# Minibinder variants against a HIRAN domain-containing protein

The target was a HIRAN domain-containing protein from Bacteroidota.

Target sequence: MVNQHYATFYIAGFTYWDGLDVFDELRVGMELRLEAEPLNGYDPNAVKILFHDTLLGYVPREANENLAKFLQLGHTELFSAKISRINPEAHPEKQICVTVKINKKERE

Starting binder: MSERARRILRRIARIARRVSRLGPAYAERLARRLAAGAPPEELAARAFRFLQRRAPGYPRDIEEIRRELQ

A model of the two together, with the target as the first chain:
């Protein structure tokens, strides 16, 4: 009946990559794009998190393996990632929380 | 590379550290970008936008930086 929760996490590397360049544009409820990076030399399960064309960071290793598998096989519509919390008073690496859900399969 | 843009960046970094929880991380990122060869003028423009929204208590500094970015 409804989308199922997959994971909730802080964006890995948010202050290292380009997230601080667009921080003021981010709002709770905004959808983010997930993009597998299978040729990543450090982690073949790497999954990028993008706001438009801006790399915010990565899905943390604790949550990336299954996500990477499905995305790499072309199942890009299976997941939705949304900003679920923004806390400007928290530690800089813990200010943006993302929730990924598994989408209910549509009938057609 | 403009010496003026680098001076602006140092000033922005100093103020940002005082006015924002993100300030220290932002300043470190600016330093990494400069070391990697990013154009100082582009960084200064971006850094100024970051600062403007966070430094209402520094109106003279904001005005001076804006003028210097002309």
């Amino acid at each position: 009946m409804v989308n199922q929760h997959y994971a909730t996490f802080y964006i890995a590397g948010f202050t290292y990559w380009d997230g601080l360049d667009v921080f003021d544009e981010l709002r709770v409820g905004m959808e983010l794009r997930l993009e597998a990076e299978p040729l990543n030399g450090y982690d073949p399960n790497a999954v990028k998190i993008l706001f438009h064309d801006t790399l915010l960071g990565y899905v943390p290793r604790e949550a990336n393996e299954n996500l990477a598998k499905f995305l790499q096989l072309g199942h890009t519509e299976l997941f939705s990632a949304k900003i679920s919390r923004i806390n400007p008073e928290a530690h800089p690496e813990k200010q943006i929380c993302v929730t990924v859900k598994i989408n209910k399969k549509e009938r057609e | 590379m403009s010496e003026r843009a680098r001076r602006i960046l140092r000033r922005i970094a100093r103020i940002a550290r005082r006015v924002s929880r993100l300030g220290p991380a932002y300043a470190e990122r600016l330093a990494r970008r400069l070391a990697a060869g990013a154009p100082p003028e582009e960084l200064a423009a971006r850094a100024f936008r970051f600062l403007q929204r966070r430094a209402p208590g520094y109106p003279r500094d904001i005005e001076e930086i804006r003028r210097e970015l002309q």

Nothing was tested at the bench, so all structures and effects on binding are computed predictions.

## The binder loop and the Leu20 patch

The first mutant changed binder arginine 21 to phenylalanine and phenylalanine 50 to methionine, and predicted affinity fell sharply against the starting template. Arg21, in a loop, had hydrogen-bonded to the backbone of target Glu89, while Phe50 in helix 3 had no lasting target contact. The mutant could not be placed reliably, and neither mutation could be blamed alone.

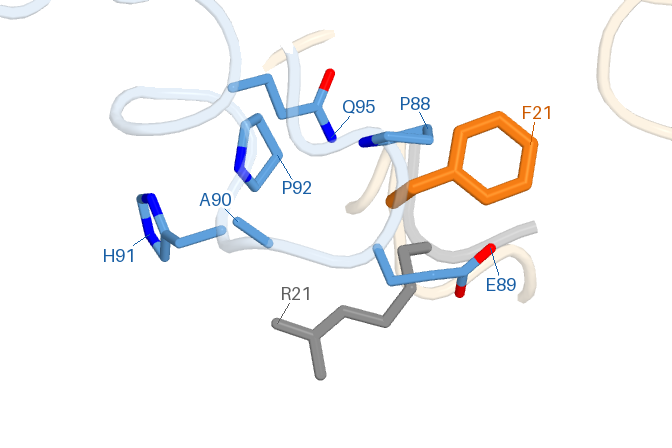
Arginine 21 to phenylalanine near target Glu89 and Pro92, with the old side chain gray, the new one orange and target residues blue. Only one of the repeated predictions is pictured each time, with dashes for its possible hydrogen bonds; the text follows the consensus of the predictions, so the two can differ.

Mutating leucine 22 to glutamine was predicted to be strongly deleterious. From helix 2, Leu22 had nestled against target Leu20, Phe23, Pro92 and Gln95. Glutamine is similar in size, but its polar amide probably suited this largely hydrophobic patch poorly.

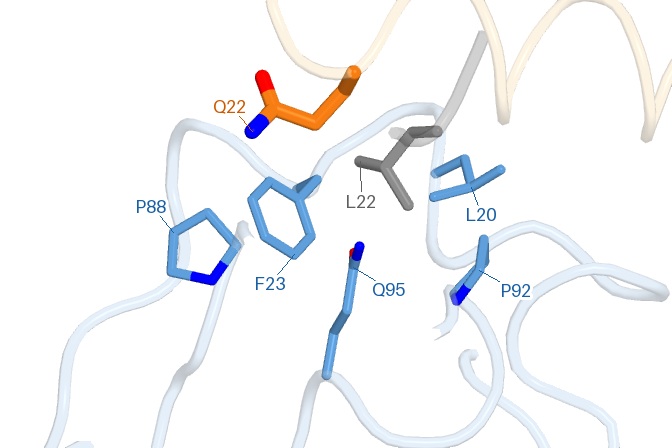
Leucine 22 to glutamine, with target Leu20, Phe23, Pro92 and Gln95.

For arginine 33 to histidine, also in helix 2, the predicted effect was negative. Arg33 had only grazed target Asp18 and Asp21, but charges attract at a distance, and a shorter, mostly neutral histidine may have given up that attraction.

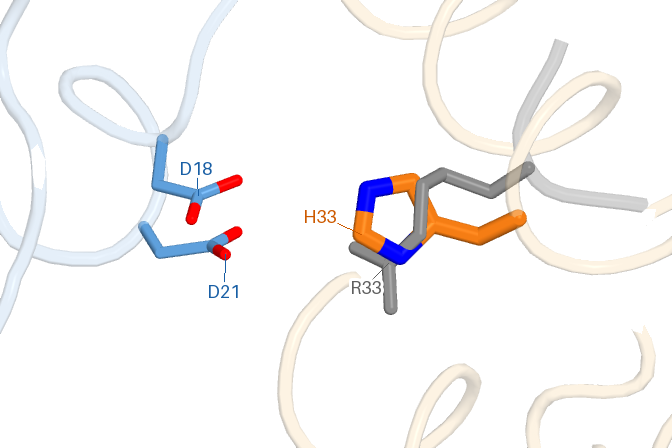
Arginine 33 to histidine, beside target Asp18 and Asp21.

Changing phenylalanine 50 to serine was predicted to be highly damaging. Contacts did not explain this, since Phe50 had no steady partner on the target. Its ring may have supported the binder's own helix packing.

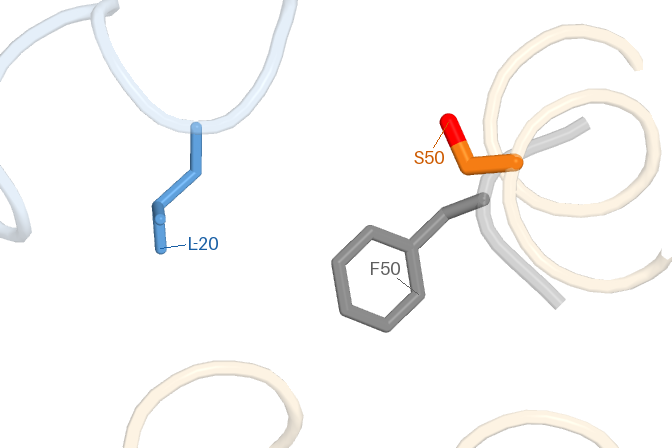
Phenylalanine 50 to serine, overlaid on the template's pose near target Leu20.

Predicted affinity dropped steeply on mutating leucine 22 to tyrosine. No dependable binding mode emerged. The space between target Leu20, Phe23 and Pro92 had accommodated a branched aliphatic chain and perhaps could not take a bigger, rigid ring with a hydroxyl.

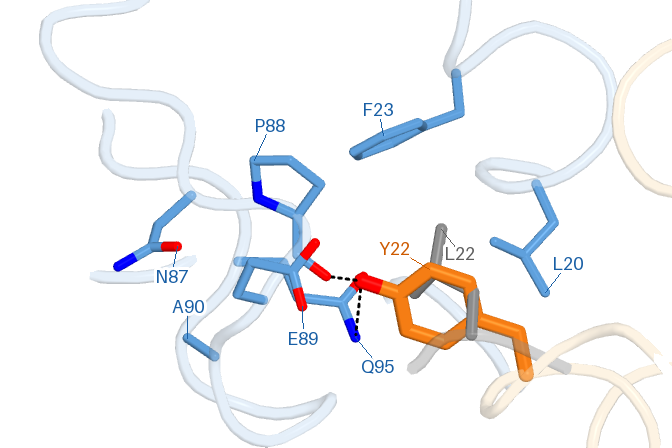
Leucine 22 to tyrosine, among target Leu20, Phe23, Pro88 and Gln95.

## Target Tyr16 and the nearby aspartates

Together, arginine 32 to glutamate and arginine 54 to lysine had a strongly negative predicted effect. Arg32 in helix 2 had lain against target Tyr16 and hydrogen-bonded to its backbone, while Arg54 in helix 3 had formed a salt bridge with target Asp24. Glutamate brought negative charge toward an acidic surface, and lysine kept the positive charge with less reach. Either could have contributed.

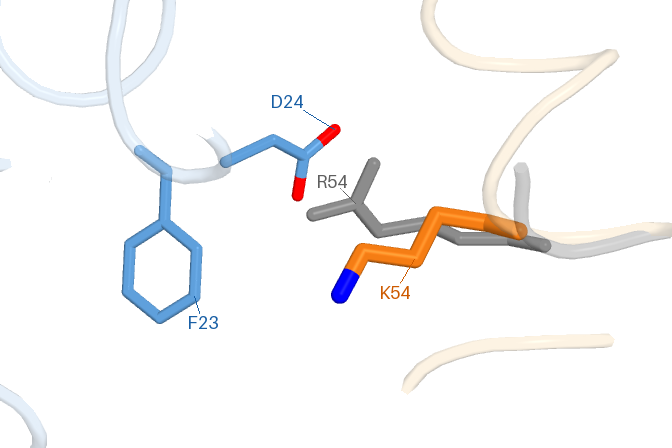
Arginine 54 to lysine, superimposed on the template's pose with target Phe23 and Asp24.

The single mutation of arginine 32 to threonine was predicted to be severely deleterious. Threonine was probably too short to reproduce the contacts with target Tyr16, and its branching is also less comfortable in a helix. A large loss at this position therefore did not require charge reversal.

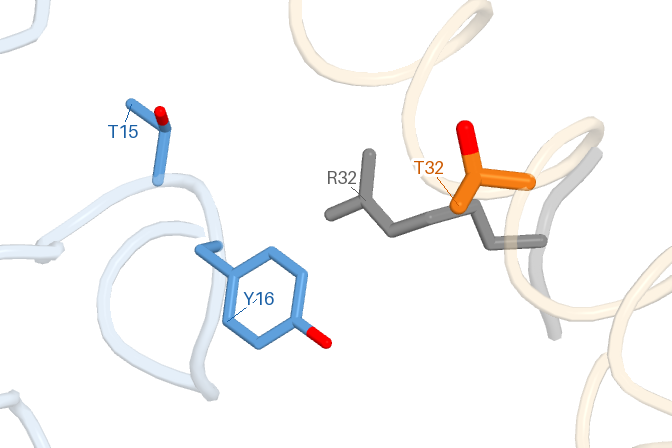
Arginine 32 to threonine, next to target Thr15 and Tyr16.

With arginine 29 to methionine and arginine 33 to glutamine, predicted affinity fell. Arg29 in helix 2 had hydrogen-bonded to the backbone of target Trp17 and formed salt bridges with Asp18 and Asp21. Removing both arginines may have left those aspartates short of positive partners.

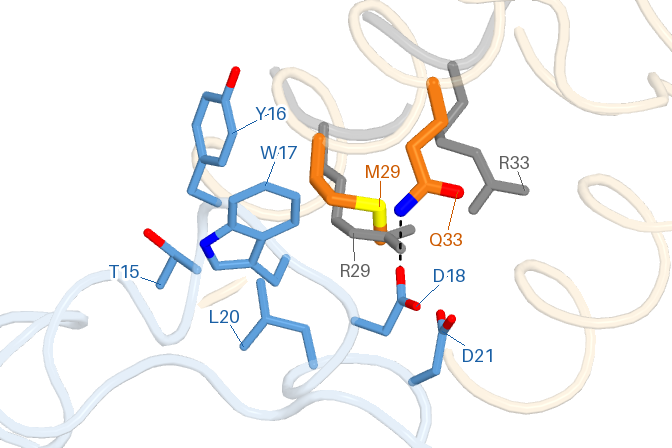
Arginine 29 to methionine and arginine 33 to glutamine, with target Trp17, Asp18 and Asp21.

## Around target Pro92, Thr15 and Asp24

Pairing arginine 21 to proline with arginine 54 to glutamine was predicted to be very damaging. Proline restricts a loop and cannot donate a hydrogen bond to target Glu89, while glutamine cannot form a salt bridge with target Asp24. Their separate costs were unresolved.

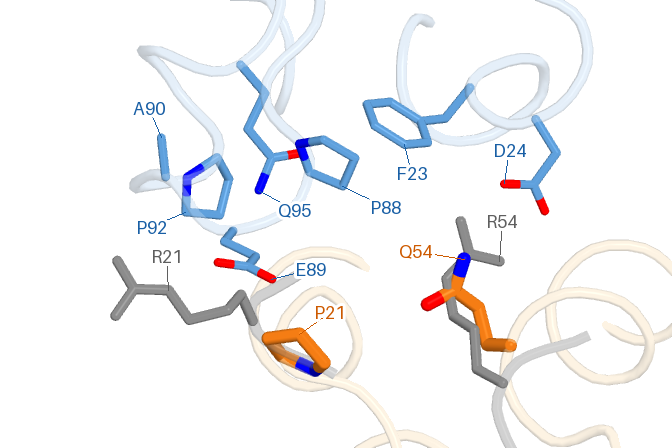
Arginine 21 to proline and arginine 54 to glutamine, with target Glu89 and Asp24.

Leucine 22 to glutamine plus alanine 25 to histidine lowered predicted affinity greatly. Ala25 in helix 2 had rested against target Thr15, where histidine might have been crowded. However, Gln22 had caused a large loss alone, so this mutant said little about position 25.

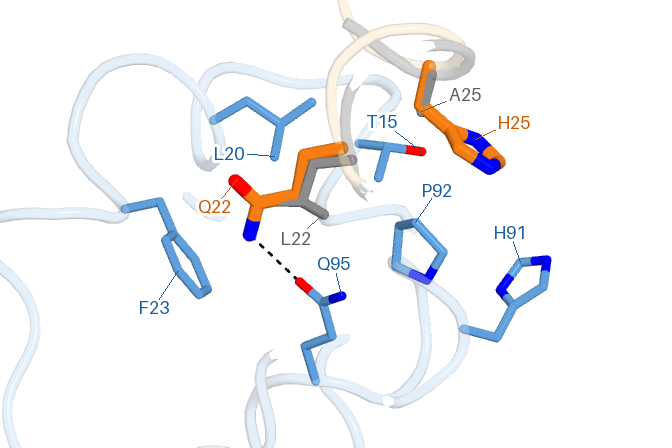
Leucine 22 to glutamine and alanine 25 to histidine, near target Thr15, Leu20 and Pro92.

The predicted effect of alanine 25 to tryptophan with phenylalanine 50 to arginine was heavily negative. A bulky ring replaced the methyl group facing target Thr15, and a charge replaced a hydrophobic side chain in helix 3. Crowding and a disturbed fold were both plausible, with no trustworthy complex to distinguish them.

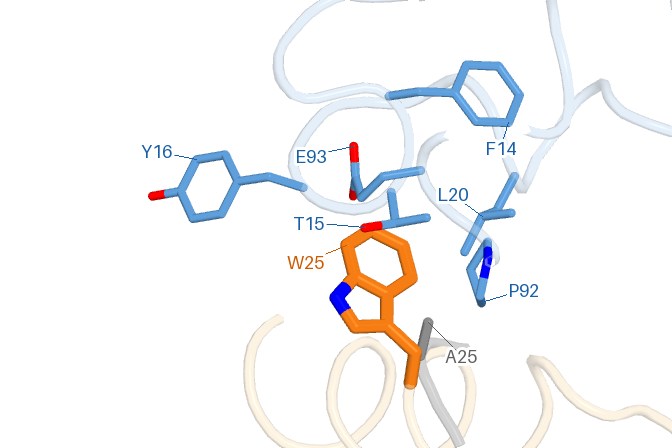
Alanine 25 to tryptophan, laid over the template's pose near target Thr15, Tyr16 and Pro92.

Combining leucine 22 to glutamine with arginine 54 to glutamine was predicted to be strongly deleterious. This removed both the hydrophobic side chain facing target Leu20 and Phe23 and a charge facing Asp24. The mutation at position 22 could have accounted for the outcome by itself.

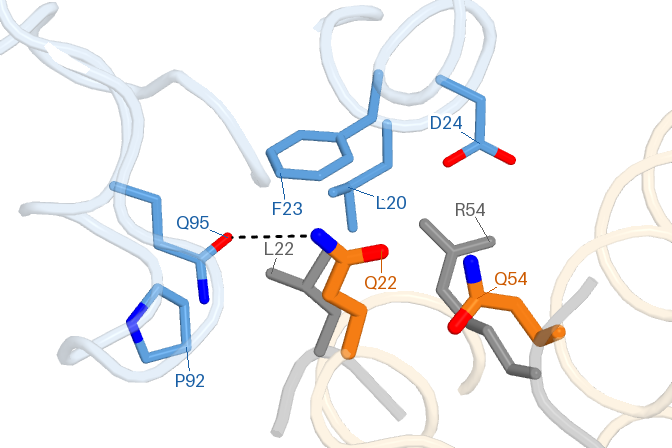
Leucine 22 to glutamine and arginine 54 to glutamine, with target Leu20, Phe23 and Asp24.

Mutating leucine 22 to glutamate sent predicted affinity far down, leaving the starting design as the template. Burying a carboxylate against target Leu20 and Phe23 would mean stripping away its water with little in return, and the surrounding acidic residues may have added repulsion.

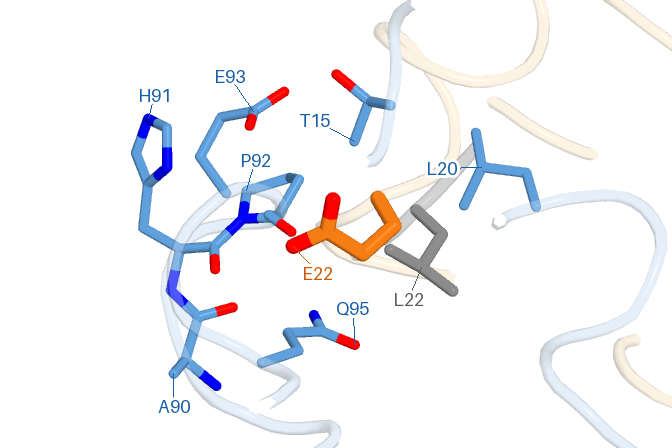
Leucine 22 to glutamate, overlaid on the template's pose among target Leu20, Pro92 and Glu93.

With arginine 21 to asparagine and arginine 29 to leucine, predicted affinity rose sharply, and this mutant became the template. Where Arg21 had bonded to the backbone of target Glu89, Asn21 hydrogen-bonded to the backbones of Pro88 and Ala90 and also to Gln95. A short amide that both donates and accepts hydrogen bonds appeared to fit this target loop well.

Binder Leu29 gave up the arginine's hydrogen bond and salt bridges and only brushed target Tyr16, Trp17 and Leu20. Meanwhile, binder Arg33 gained a salt bridge to target Asp18, a compensation unavailable to the earlier mutant lacking both arginines. Neither Asn21 nor Leu29 was tried alone, so the credit belonged to the pair.

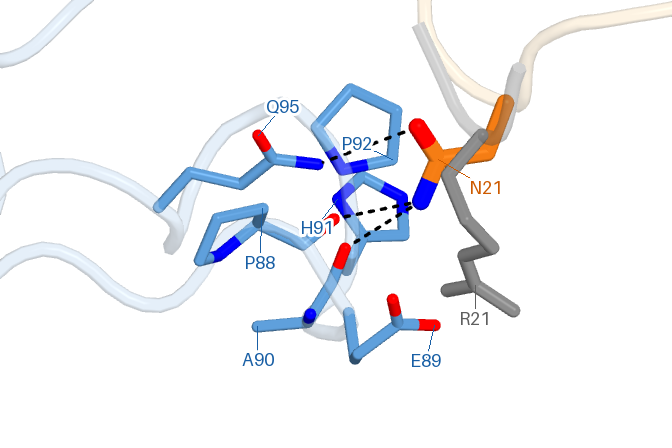
Arginine 21 to asparagine, with target Pro88, Glu89, Ala90 and Gln95.

## Binder helix 3

On the new template, arginine 46 to aspartate with arginine 53 to lysine was predicted to be highly damaging. Arg46 had formed a salt bridge with target Asp21, and Arg53 had lain along target Asp24 and paired with its charge. Asp46 probably introduced repulsion, while lysine may have lacked arginine's reach and broad hydrogen-bonding tip. The two effects could not be separated.

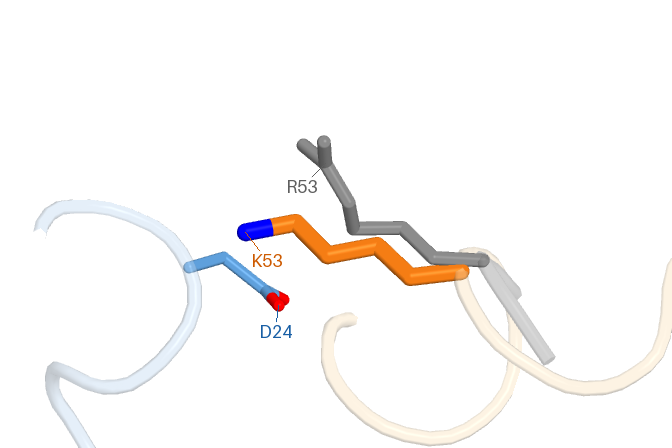
Arginine 53 to lysine, superimposed on the template's pose beside target Asp24.

Changing arginine 54 to histidine had a large negative predicted effect. The salt bridge to target Asp24 vanished, and His54 found no stable replacement. Binder Asn21 and Leu22 also lost their contacts with target Gln95, suggesting that Arg54 helped seat other parts of the interface.

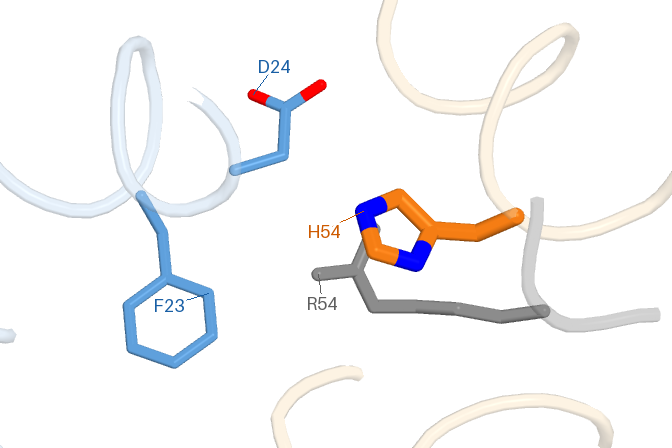
Arginine 54 to histidine, near target Phe23 and Asp24.

Mutating alanine 44 to valine was predicted to be beneficial, and Val44 joined the template. Neither residue made sustained contact with the target, so the interface did not explain the gain. Better packing within the binder was one possibility.

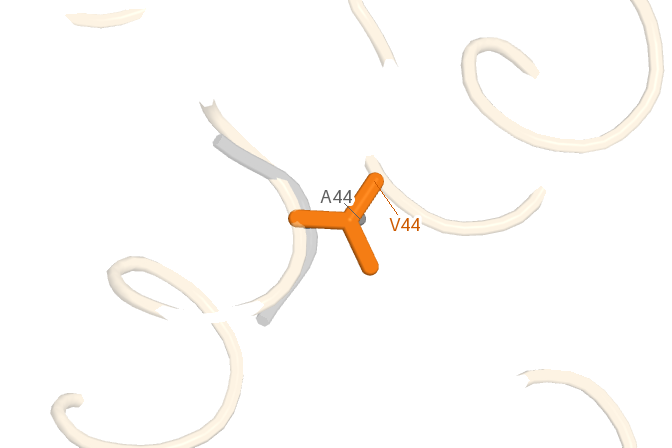
Alanine 44 to valine, with no target residue near enough to be drawn.

## The nonpolar face of binder helix 2

Leucine 22 to methionine with alanine 25 to glutamine cut predicted affinity steeply, so neither was kept. Met22 still touched target Leu20 and Gln95 but lost Phe23 and Pro92, while Gln25 lay against target Thr15 and Pro92. Binder Asn21 also lost its hydrogen bonds to target Ala90 and Gln95. The longer side chains may have shifted the binder against that loop, although their individual roles were unclear.

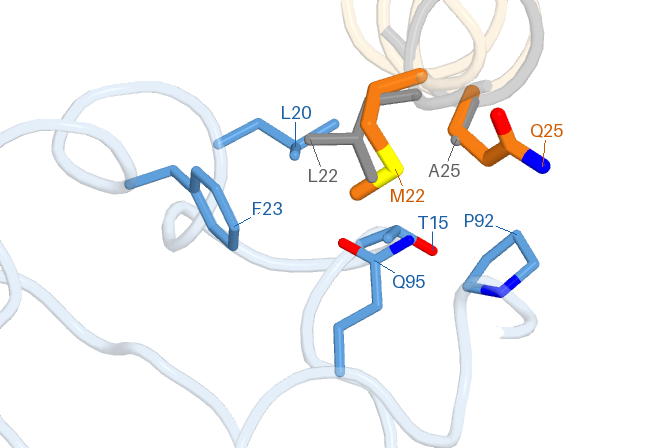
Leucine 22 to methionine and alanine 25 to glutamine, with target Thr15, Leu20, Phe23, Pro92 and Gln95.

## The whole interface

The best design carried Asn21, Leu29 and Val44, and its predicted affinity was far above that of the start.

Its sequence: MSERARRILRRIARIARRVSNLGPAYAELLARRLAAGAPPEELVARAFRFLQRRAPGYPRDIEEIRRELQ

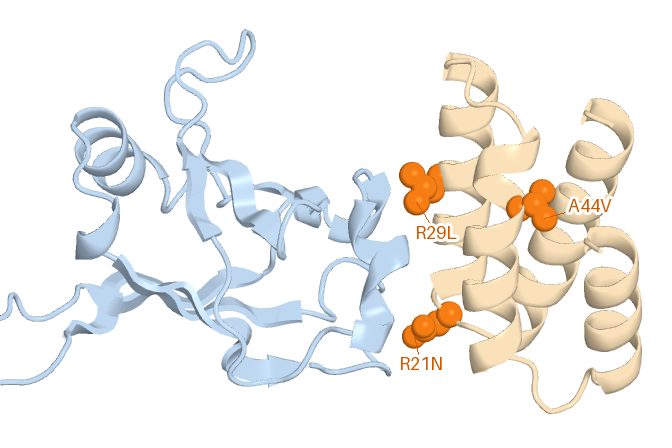
The final complex, with the target pale blue, the binder pale orange and the side chains that differ from the start as orange spheres.

The predictions favored a closely fitted nonpolar face: binder Leu22 against target Leu20, Phe23, Pro92 and Gln95, a small Ala25 against Thr15, and the unvaried Tyr26 against Leu20. Beside it, they favored a short hydrogen-bonding Asn21 facing the target loop, in combination with Leu29, plus Val44 away from the target.

They also favored arginines along the target's acidic helical stretch: Arg32 against Tyr16 and the backbones of Thr15 and Tyr16, Arg33 with Asp18 and Asp21, Arg46 with Asp21, and Arg53 and Arg54 with Asp24.

By these predictions, the clearest things to avoid were polar, charged or bulky aromatic replacements for binder Leu22, shorter uncharged residues at 32, 33 or 54, and a small polar residue in place of Phe50. Enlarging Ala25 and placing acidic residues at 32 or 46 also looked unfavorable, though only in double mutants.